A methionine, set in a helix beside an arginine and close to a proline, offered a distinctive nonpolar foothold on the target, a bacterial DNA-binding transcriptional regulator of the HxlR family. The starting design, a 93-residue minibinder, met this arginine-rich site mainly through its first and fourth helices. All structures and changes in binding described here were computed, and none was measured.

Target sequence: MEVKSKRFDDMVRQIQEYGGCPVSAALKVFGGKWKPLLLYFISVDVNRFGQLQRMMPGCSKRMMTTQLRELERDGLIDRKVFAEVPPKVIYTLTEKGESLRPLFRALSKWGREQVLVKAAPKRPV

Starting design: DDDDDDEERQERIREFGKALVRIYFTLAENKDELSEGEKRRLIREFRETAEQLIENVKDESLRRELEEELERLRRNPGDPPSRQSLLAFMIAI

In silico complex, binder last:
């Protein structure tokens, strides 16, 4: 029974589609300008569309709608609709979305130490 | 072992962060319904919650930056927290 062998070959094909590395595959799911920020805000209960807009004024309504739909499609967030007038919509992290917390902490630390410090205005060229 | 202590500390930071978010949106979404006394209490609560968050930050450089932000809030005690102030404290999360 070679189920493991077929699964491995399928994974190798998928990795090549994403540029040949599992890191690239992960970044296609949650990377970019807006998805990390949306996941971050939702993780601390900034979870209604209007609240997200307030925290992300550079992200257009149309762009935010698209980004949230993609996050939901990829299984990182759930969209819950409550029967009210007007309807109340809340976004929450899924278990898959929650699994990103240690990764985002590491990325945030790296960004603070390696990117934001380097951008300090006193560093000459 | 250090990972377990870090997880508990990170959870505390996250819970304080959620409290800051709640206070911020309470102020932002209820301007006409809050009395001046209620606004002042919420603004003070924001500062106190931010102080508790800072106490849990181990990164010395980050802690110093957040303490500077808390000082800015203390110098303007009648001003509701801005989006930028909330974002500054959320860096710790």
């Amino acid at each position: 029974m070679e189920v493991k062998s077929k699964r491995f070959d399928d994974m190798v094909r998928q990795i090549q589609e994403y540029g040949g590395c599992p890191v690239s595959a992960a970044l296609k799911v949650f990377g970019g300008k807006w998805k990390p920020l949306l996941l971050y805000f939702i993780s601390v209960d900034v979870n209604r569309f209007g609240q997200l807009q307030r925290m992300m004024p550079g992200c257009s309504k149309r762009m935010m709608t698209t980004q949230l739909r993609e996050l939901e499609r990829d299984g990182l967030i759930d969209r819950k609709v409550f029967a009210e007038v007007p309807p109340k919509v809340i976004y929450t992290l899924t278990e898959k979305g929650e699994s990103l917390r240690p990764l985002f902490r590491a990325l945030s630390k790296w960004g603070r130490e390696q990117v934001l410090v380097k951008a300090a205005p006193k560093r000459p060229v | 072992d250090d990972d377990d202590d870090d997880e508990e500390r990170q959870e505390r930071i996250r819970e304080f962060g959620k409290a800051l978010v709640r206070i911020y949106f309470t102020l932002a979404e209820n301007k006409d319904e809050l009395s001046e006394g209620e606004k002042r209490r919420l603004i003070r609560e924001f500062r106190e919650t931010a102080e508790q968050l800072i106490e849990n930050v181990k990164d010395e450089s980050l802690r110093r930056e957040l303490e500077e932000e808390l000082e800015r809030l203390r110098r303007n005690p009648g001003d509701p927290p801005s989006r930028q102030s909330l974002l500054a404290f959320m860096i710790a999360i």

A script chose the swaps, all of them in the binder. Each mutant was built on and compared with the working design, the best sequence up to that point, which was initially the starting design.

Following K18I and I93W, predicted affinity for the target decreased. In helix 1, isoleucine lay against target V44 and D45 as the lysine had, and binder R22 gained a salt bridge to D45. At the C-terminus, tryptophan kept the isoleucine's contact with target V44 but lost that with Y40. The bulky ring may have fitted poorly, although the two swaps were not separated. Neither was kept.

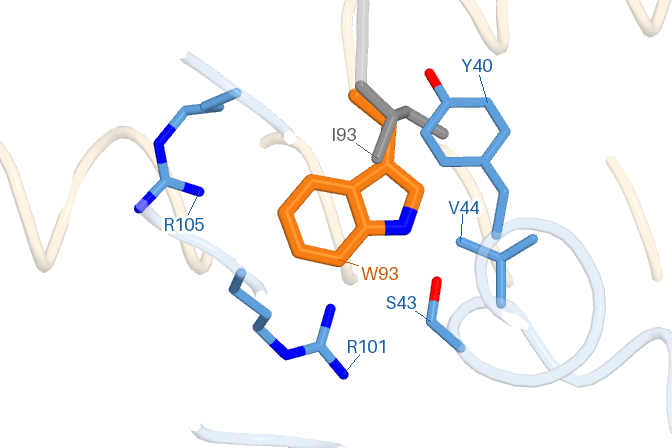
I93W near target Y40 and V44, with the old side chain in gray, the new one in orange and target residues in blue. Each close-up shows one of several predicted models, with close polar atoms joined by dashes; a bond that most other predictions lack is treated as absent in the text.

Modelled binding after R83L and L87I, both in helix 4, was worse than that of the working design. Binder R83 had rested against target M55 and P57, whereas leucine reached only M55. Binder L87 had touched target F41 and M55, whereas isoleucine merely grazed M55. Shortening one side chain and moving the branch point of the other probably loosened the cover over this nonpolar patch, and the pair was dropped.

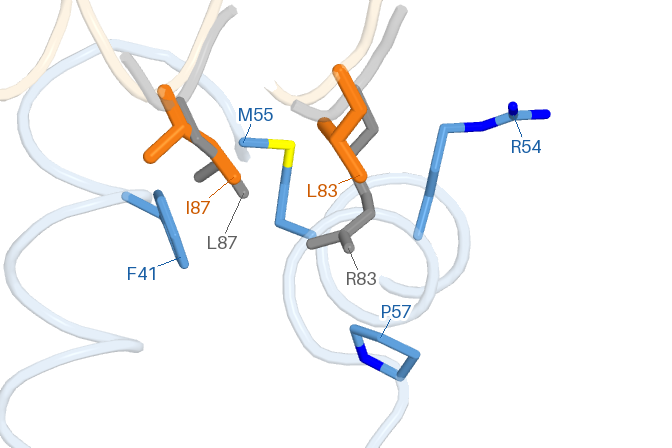
R83L and L87I with target F41, M55 and P57.

Carrying R83F alone, the binder was predicted to be greatly impaired in binding. Like leucine, phenylalanine retained target M55 and lost P57. The long, flexible arginine seemed able to span both residues in a way that neither hydrophobic replacement could, and it stayed in place.

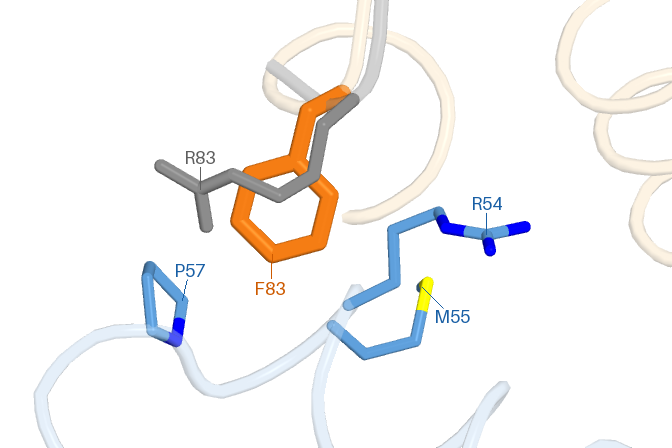
R83F with target R54, M55 and P57.

The binder with L86Y was expected to bind far less avidly than the working design. The leucine had sat against target M55 from helix 4, but the mutant could not be placed reliably on the target, so no new contacts could be assigned. A larger, hydroxyl-bearing ring may not have been accommodated there. L86 was retained.

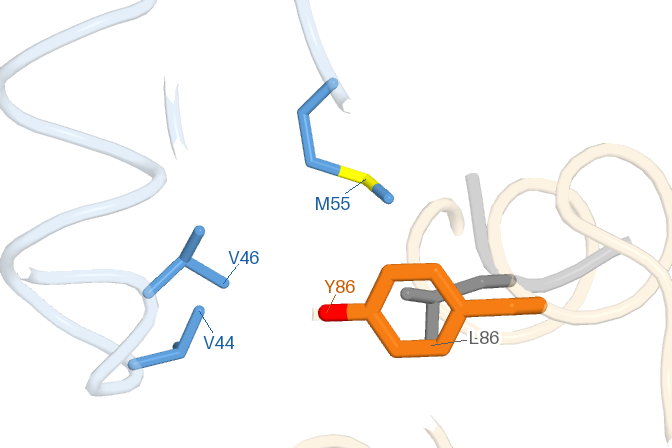
L86Y with target V44, V46 and M55.

With R14H and R72Y, computed affinity increased. In helix 1, binder R14 had held its positive charge close to target R101 and R105. Histidine removed that repulsion, remained against R101, and formed hydrogen bonds with R101 and the backbone of target S43. In helix 3, tyrosine reached target R123, where the arginine had made no lasting contact. Binder E11 and E69 also gained salt bridges to target R101 and R123, respectively, and binder V21 met target V44. Removing positive charge near an arginine-rich surface plausibly helped, though neither swap could be credited alone. This mutant became the working design.

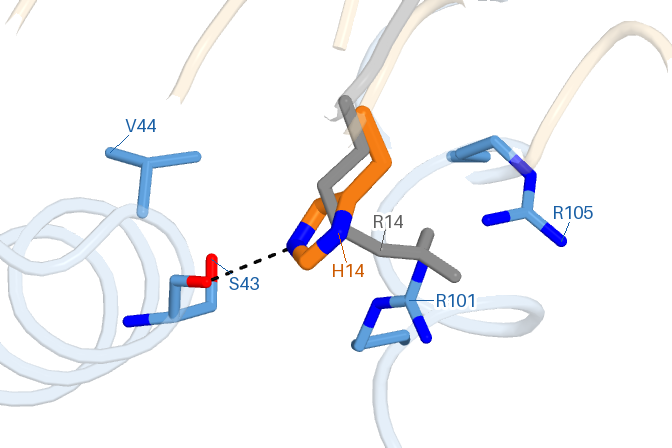
R14H with target S43, R101 and R105.

After H14Y, predicted binding was worse than that of the new working design. Tyrosine preserved the hydrogen bond to the target S43 backbone and leaned on S43, V44 and R101, but it lost the hydrogen bond to R101. That polar interaction appeared to be worth more than the broader packing, and histidine was kept.

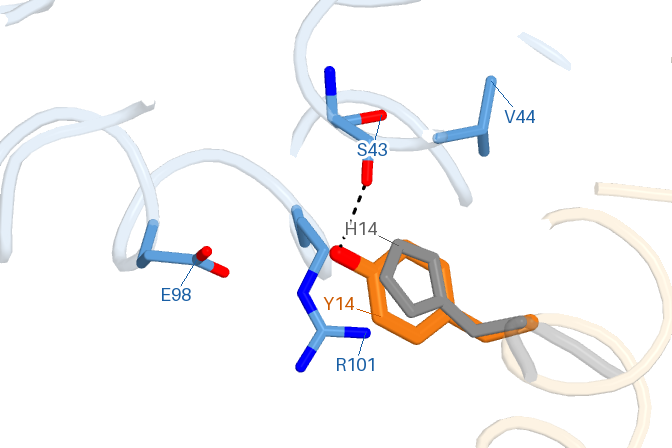
H14Y with target S43, V44 and R101.

Carrying I91Q, the binder was improved in modelled binding. The isoleucine, at the end of helix 4, had lain against target R112, while glutamine only brushed Y40, S108 and R112. A contact between binder Q84 and target R123 also disappeared. The contacts did not explain the gain, although an amide may have suited these polar surroundings better than a hydrocarbon. I91Q entered the working design.

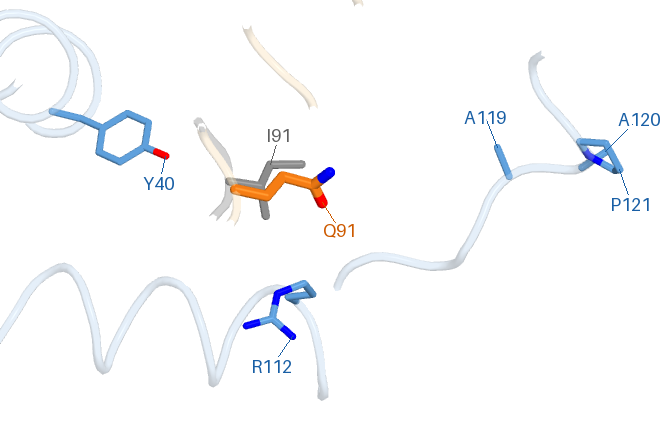
I91Q with target Y40 and R112.

The binder with A28D was expected to bind about as avidly as the working design. Where the helix 1 alanine had only skimmed target R54, aspartate formed a salt bridge with it, but binder Y24 no longer rested on that arginine. One interaction with R54 may simply have been traded for another. The swap was not adopted.

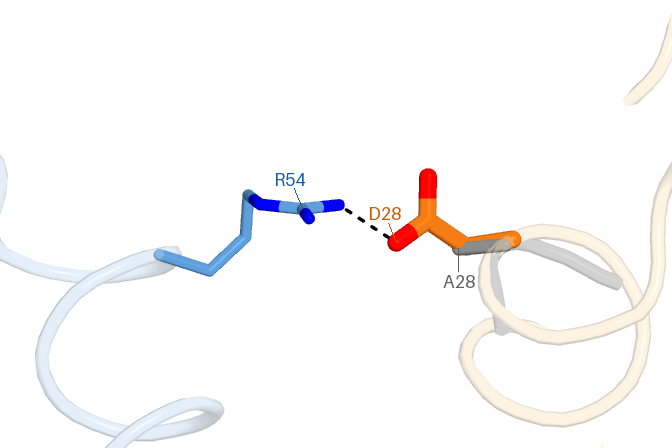
A28D with target R54.

Following Q10L, predicted affinity was essentially maintained. Glutamine and leucine both lay along target R105 from helix 1, suggesting that either a polar or a nonpolar side chain of this size could serve. Q10 remained.

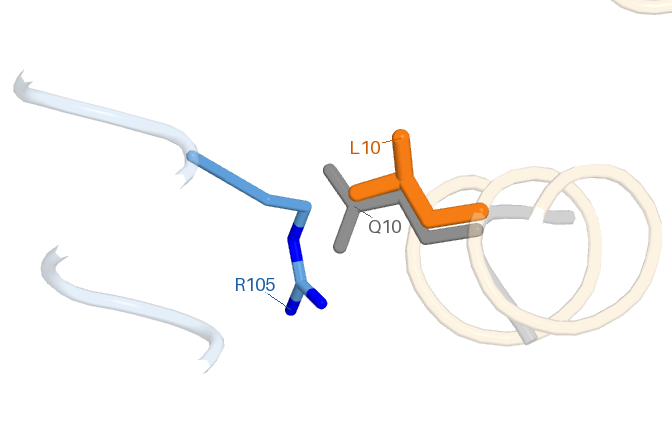
Q10L with target R105.

Computed binding after Y72T and M90E was worse than that of the working design. Position 72 made no persistent contact in this comparison, as either tyrosine or threonine. In helix 4, binder M90 had touched target Y40 and F41, with a backbone hydrogen bond to Y40. Glutamate kept its hold on Y40 and added a hydrogen bond to it, but left F41, and binder L62 parted from target R112. Placing a charge beside the aromatic rings may have been costly, although a contribution from Y72T was not excluded. Both swaps were discarded.

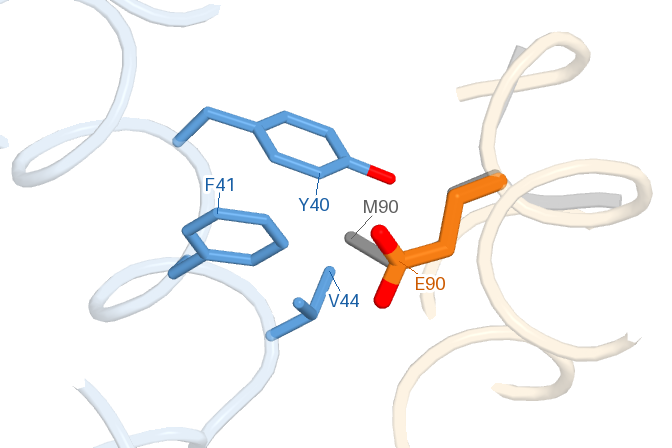
M90E with target Y40, F41 and V44.

Carrying F25I and M90G, the binder was impaired in predicted binding. From helix 1, binder F25 had covered target V46, Q51, R54 and M55, of which isoleucine reached only Q51. Glycine at position 90 scarcely met target Y40 and lost both the backbone hydrogen bond and the F41 contact. Around them, binder Y24 shifted from target R54 to M55, binder R83 gained a hydrogen bond to the M55 backbone, and binder L87 left M55. Both swaps removed nonpolar surface, and either could have caused the decline. Neither was carried forward.

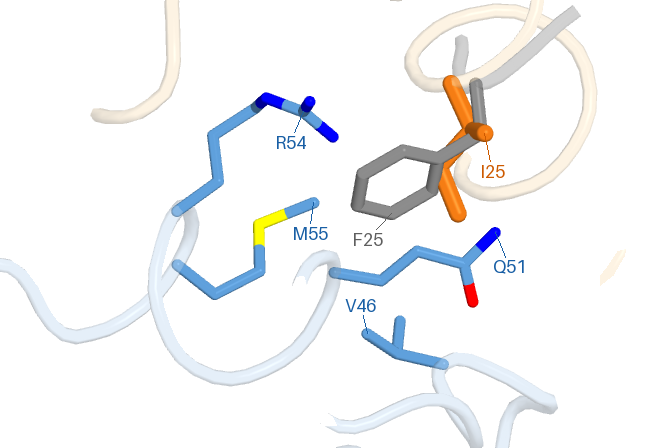
F25I with target V46, Q51, R54 and M55.

The binder with V57A and I93V was predicted to bind roughly as avidly as the working design. Binder position 57, in a loop, had no regular contact with the target before or after. The shorter terminal valine only grazed target Y40, V44 and R105, and binder M90 lost touch with target F41. Close nonpolar packing by the terminal residue therefore seemed dispensable. The working design was left as it was.

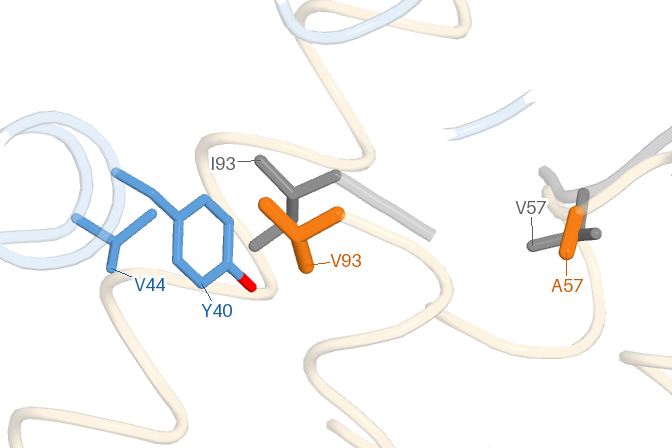
I93V and V57A, with target Y40 and V44.

Following F25D and D59Y, modelled affinity decreased sharply. Aspartate replaced the broad footprint of the phenylalanine with a hydrogen bond to target Q51. In the binder loop, D59 had formed a salt bridge with target R112 while lying near the like charge of E113; tyrosine instead rested on K109, R112 and E113 and hydrogen-bonded to E113. Binder Y24 again moved from target R54 to M55, and binder L87 again left M55. Binder E29 gave up target Q51 and paired with R54, while the binder Q91 backbone bonded to target R112. The echo of the F25I mutant pointed to the missing ring as a likely cause, though the lost D59 salt bridge may have added to it. The pair was set aside.

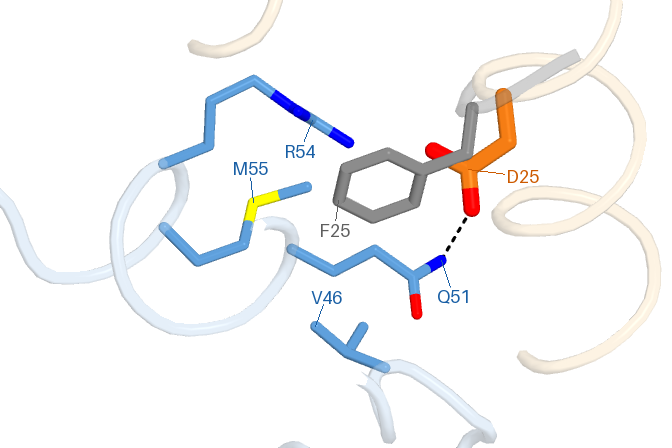
F25D with target V46, Q51, R54 and M55.

Predicted binding after E29Y and R75I was worse than that of the working design. From helix 1, binder E29 had made a salt bridge with target R48 and a hydrogen bond with Q51. Tyrosine made neither and lay only loosely near target G50, Q51 and R54. Position 75, in helix 3, did not engage the target in either form, leaving the glutamate as the likelier source of the difference. Neither swap was kept.

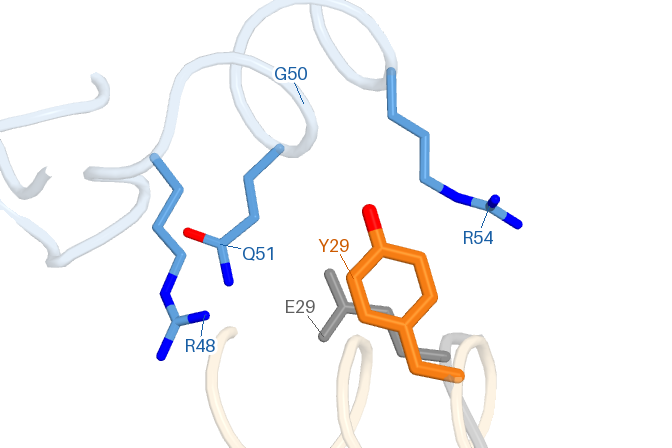
E29Y with target R48, G50, Q51 and R54.

Carrying E29N alone, the binder was impaired in computed binding. The shorter, neutral asparagine lost target R48 and Q51 and only brushed R54. Polarity alone was apparently insufficient here, and the result supported a role for the charge or reach of the glutamate, which was retained.

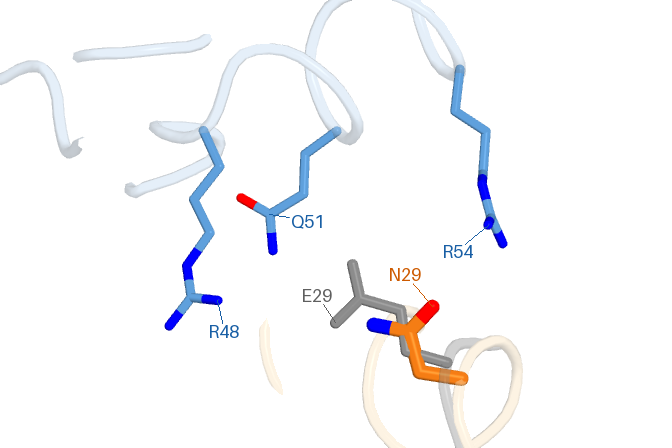
E29N with target R48, Q51 and R54.

The binder with M90L and I93D was expected to bind more avidly than the working design. Leucine stayed against target Y40, though without the F41 contact or backbone hydrogen bond seen with methionine. The terminal aspartate left target V44 but remained against Y40 and hydrogen-bonded to it. Binder E11 gained a salt bridge to target R105 and the binder Q91 backbone bonded to target R112, while binder K18 lost target D45. Added negative charge may have suited this basic region, but the swaps were not tested singly. Since leucine also lacked the F41 contact, its loss was unlikely by itself to explain the M90E and M90G mutants. Both swaps joined the working design.

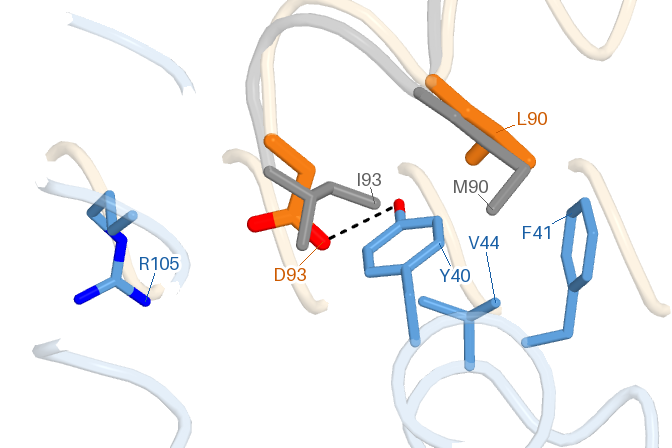
I93D and M90L with target Y40, F41, V44 and R105.

With F25Y and E29D, predicted affinity decreased. Tyrosine preserved the contacts of the phenylalanine and added a hydrogen bond to the target Q51 backbone, and binder Y24 gained target M55. Aspartate kept the negative charge at position 29 but paired with target R54 in place of R48 and Q51. Every replacement of E29 had thus lost those partners, suggesting that length mattered as well as charge, although a cost from the new hydroxyl could not be ruled out. The pair was not adopted.

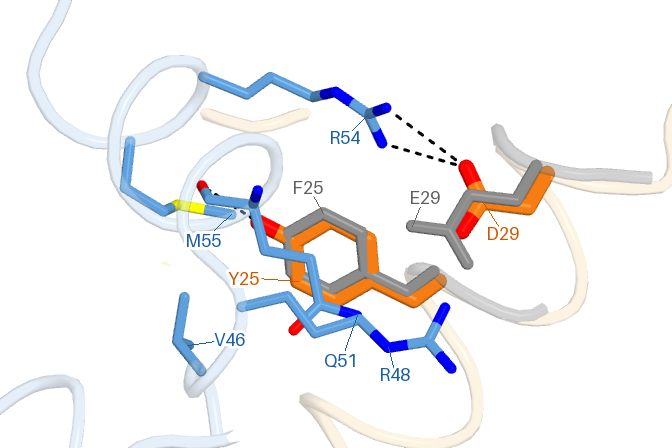
F25Y and E29D with target V46, R48, Q51, R54 and M55.

The best design overall carried R14H, R72Y, M90L, I91Q and I93D. It was predicted to bind far better than the starting design, and its interface was modelled with confidence.

Final design: DDDDDDEERQERIHEFGKALVRIYFTLAENKDELSEGEKRRLIREFRETAEQLIENVKDESLRRELEEELEYLRRNPGDPPSRQSLLAFLQAD

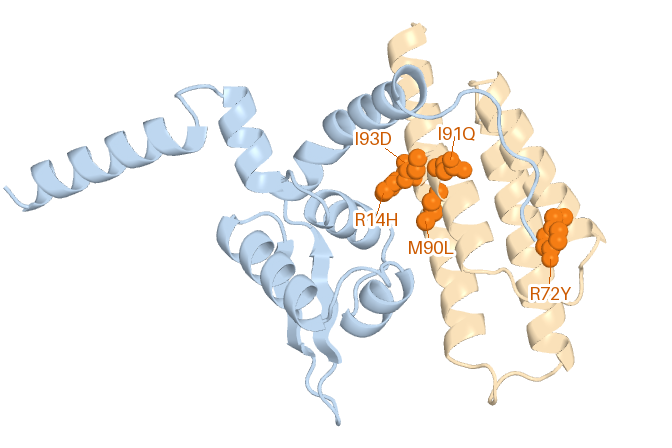
The whole final complex, with the target in pale blue, the binder in pale orange and the side chains that differ from the start as orange spheres.

Taken together, the predictions favored close-fitting cover over target M55 and its neighbors: phenylalanine at binder position 25, leucines at 86 and 87, and a long arginine at 83 that also reached target P57. Around the target's arginines they favored acidic or hydrogen-bonding binder residues, namely E29 for R48 and Q51, H14 for R101 and the S43 backbone, E11 for R101 and R105, and E69, accompanied by Y72, for R123. Near target Y40, they preferred glutamine at binder position 91 and, as a pair, leucine at 90 and aspartate at 93. Binder positions 10 and 28 tolerated the swaps tried without predicted gain. The changes to avoid were most clearly aromatic rings at binder positions 83 and 86, along with tyrosine at 14 and a shorter or uncharged residue at 29. On the evidence of paired swaps, the predictions also argued against removing the ring at 25, placing glutamate or glycine at 90, or facing target R101 and R105 with a positive charge.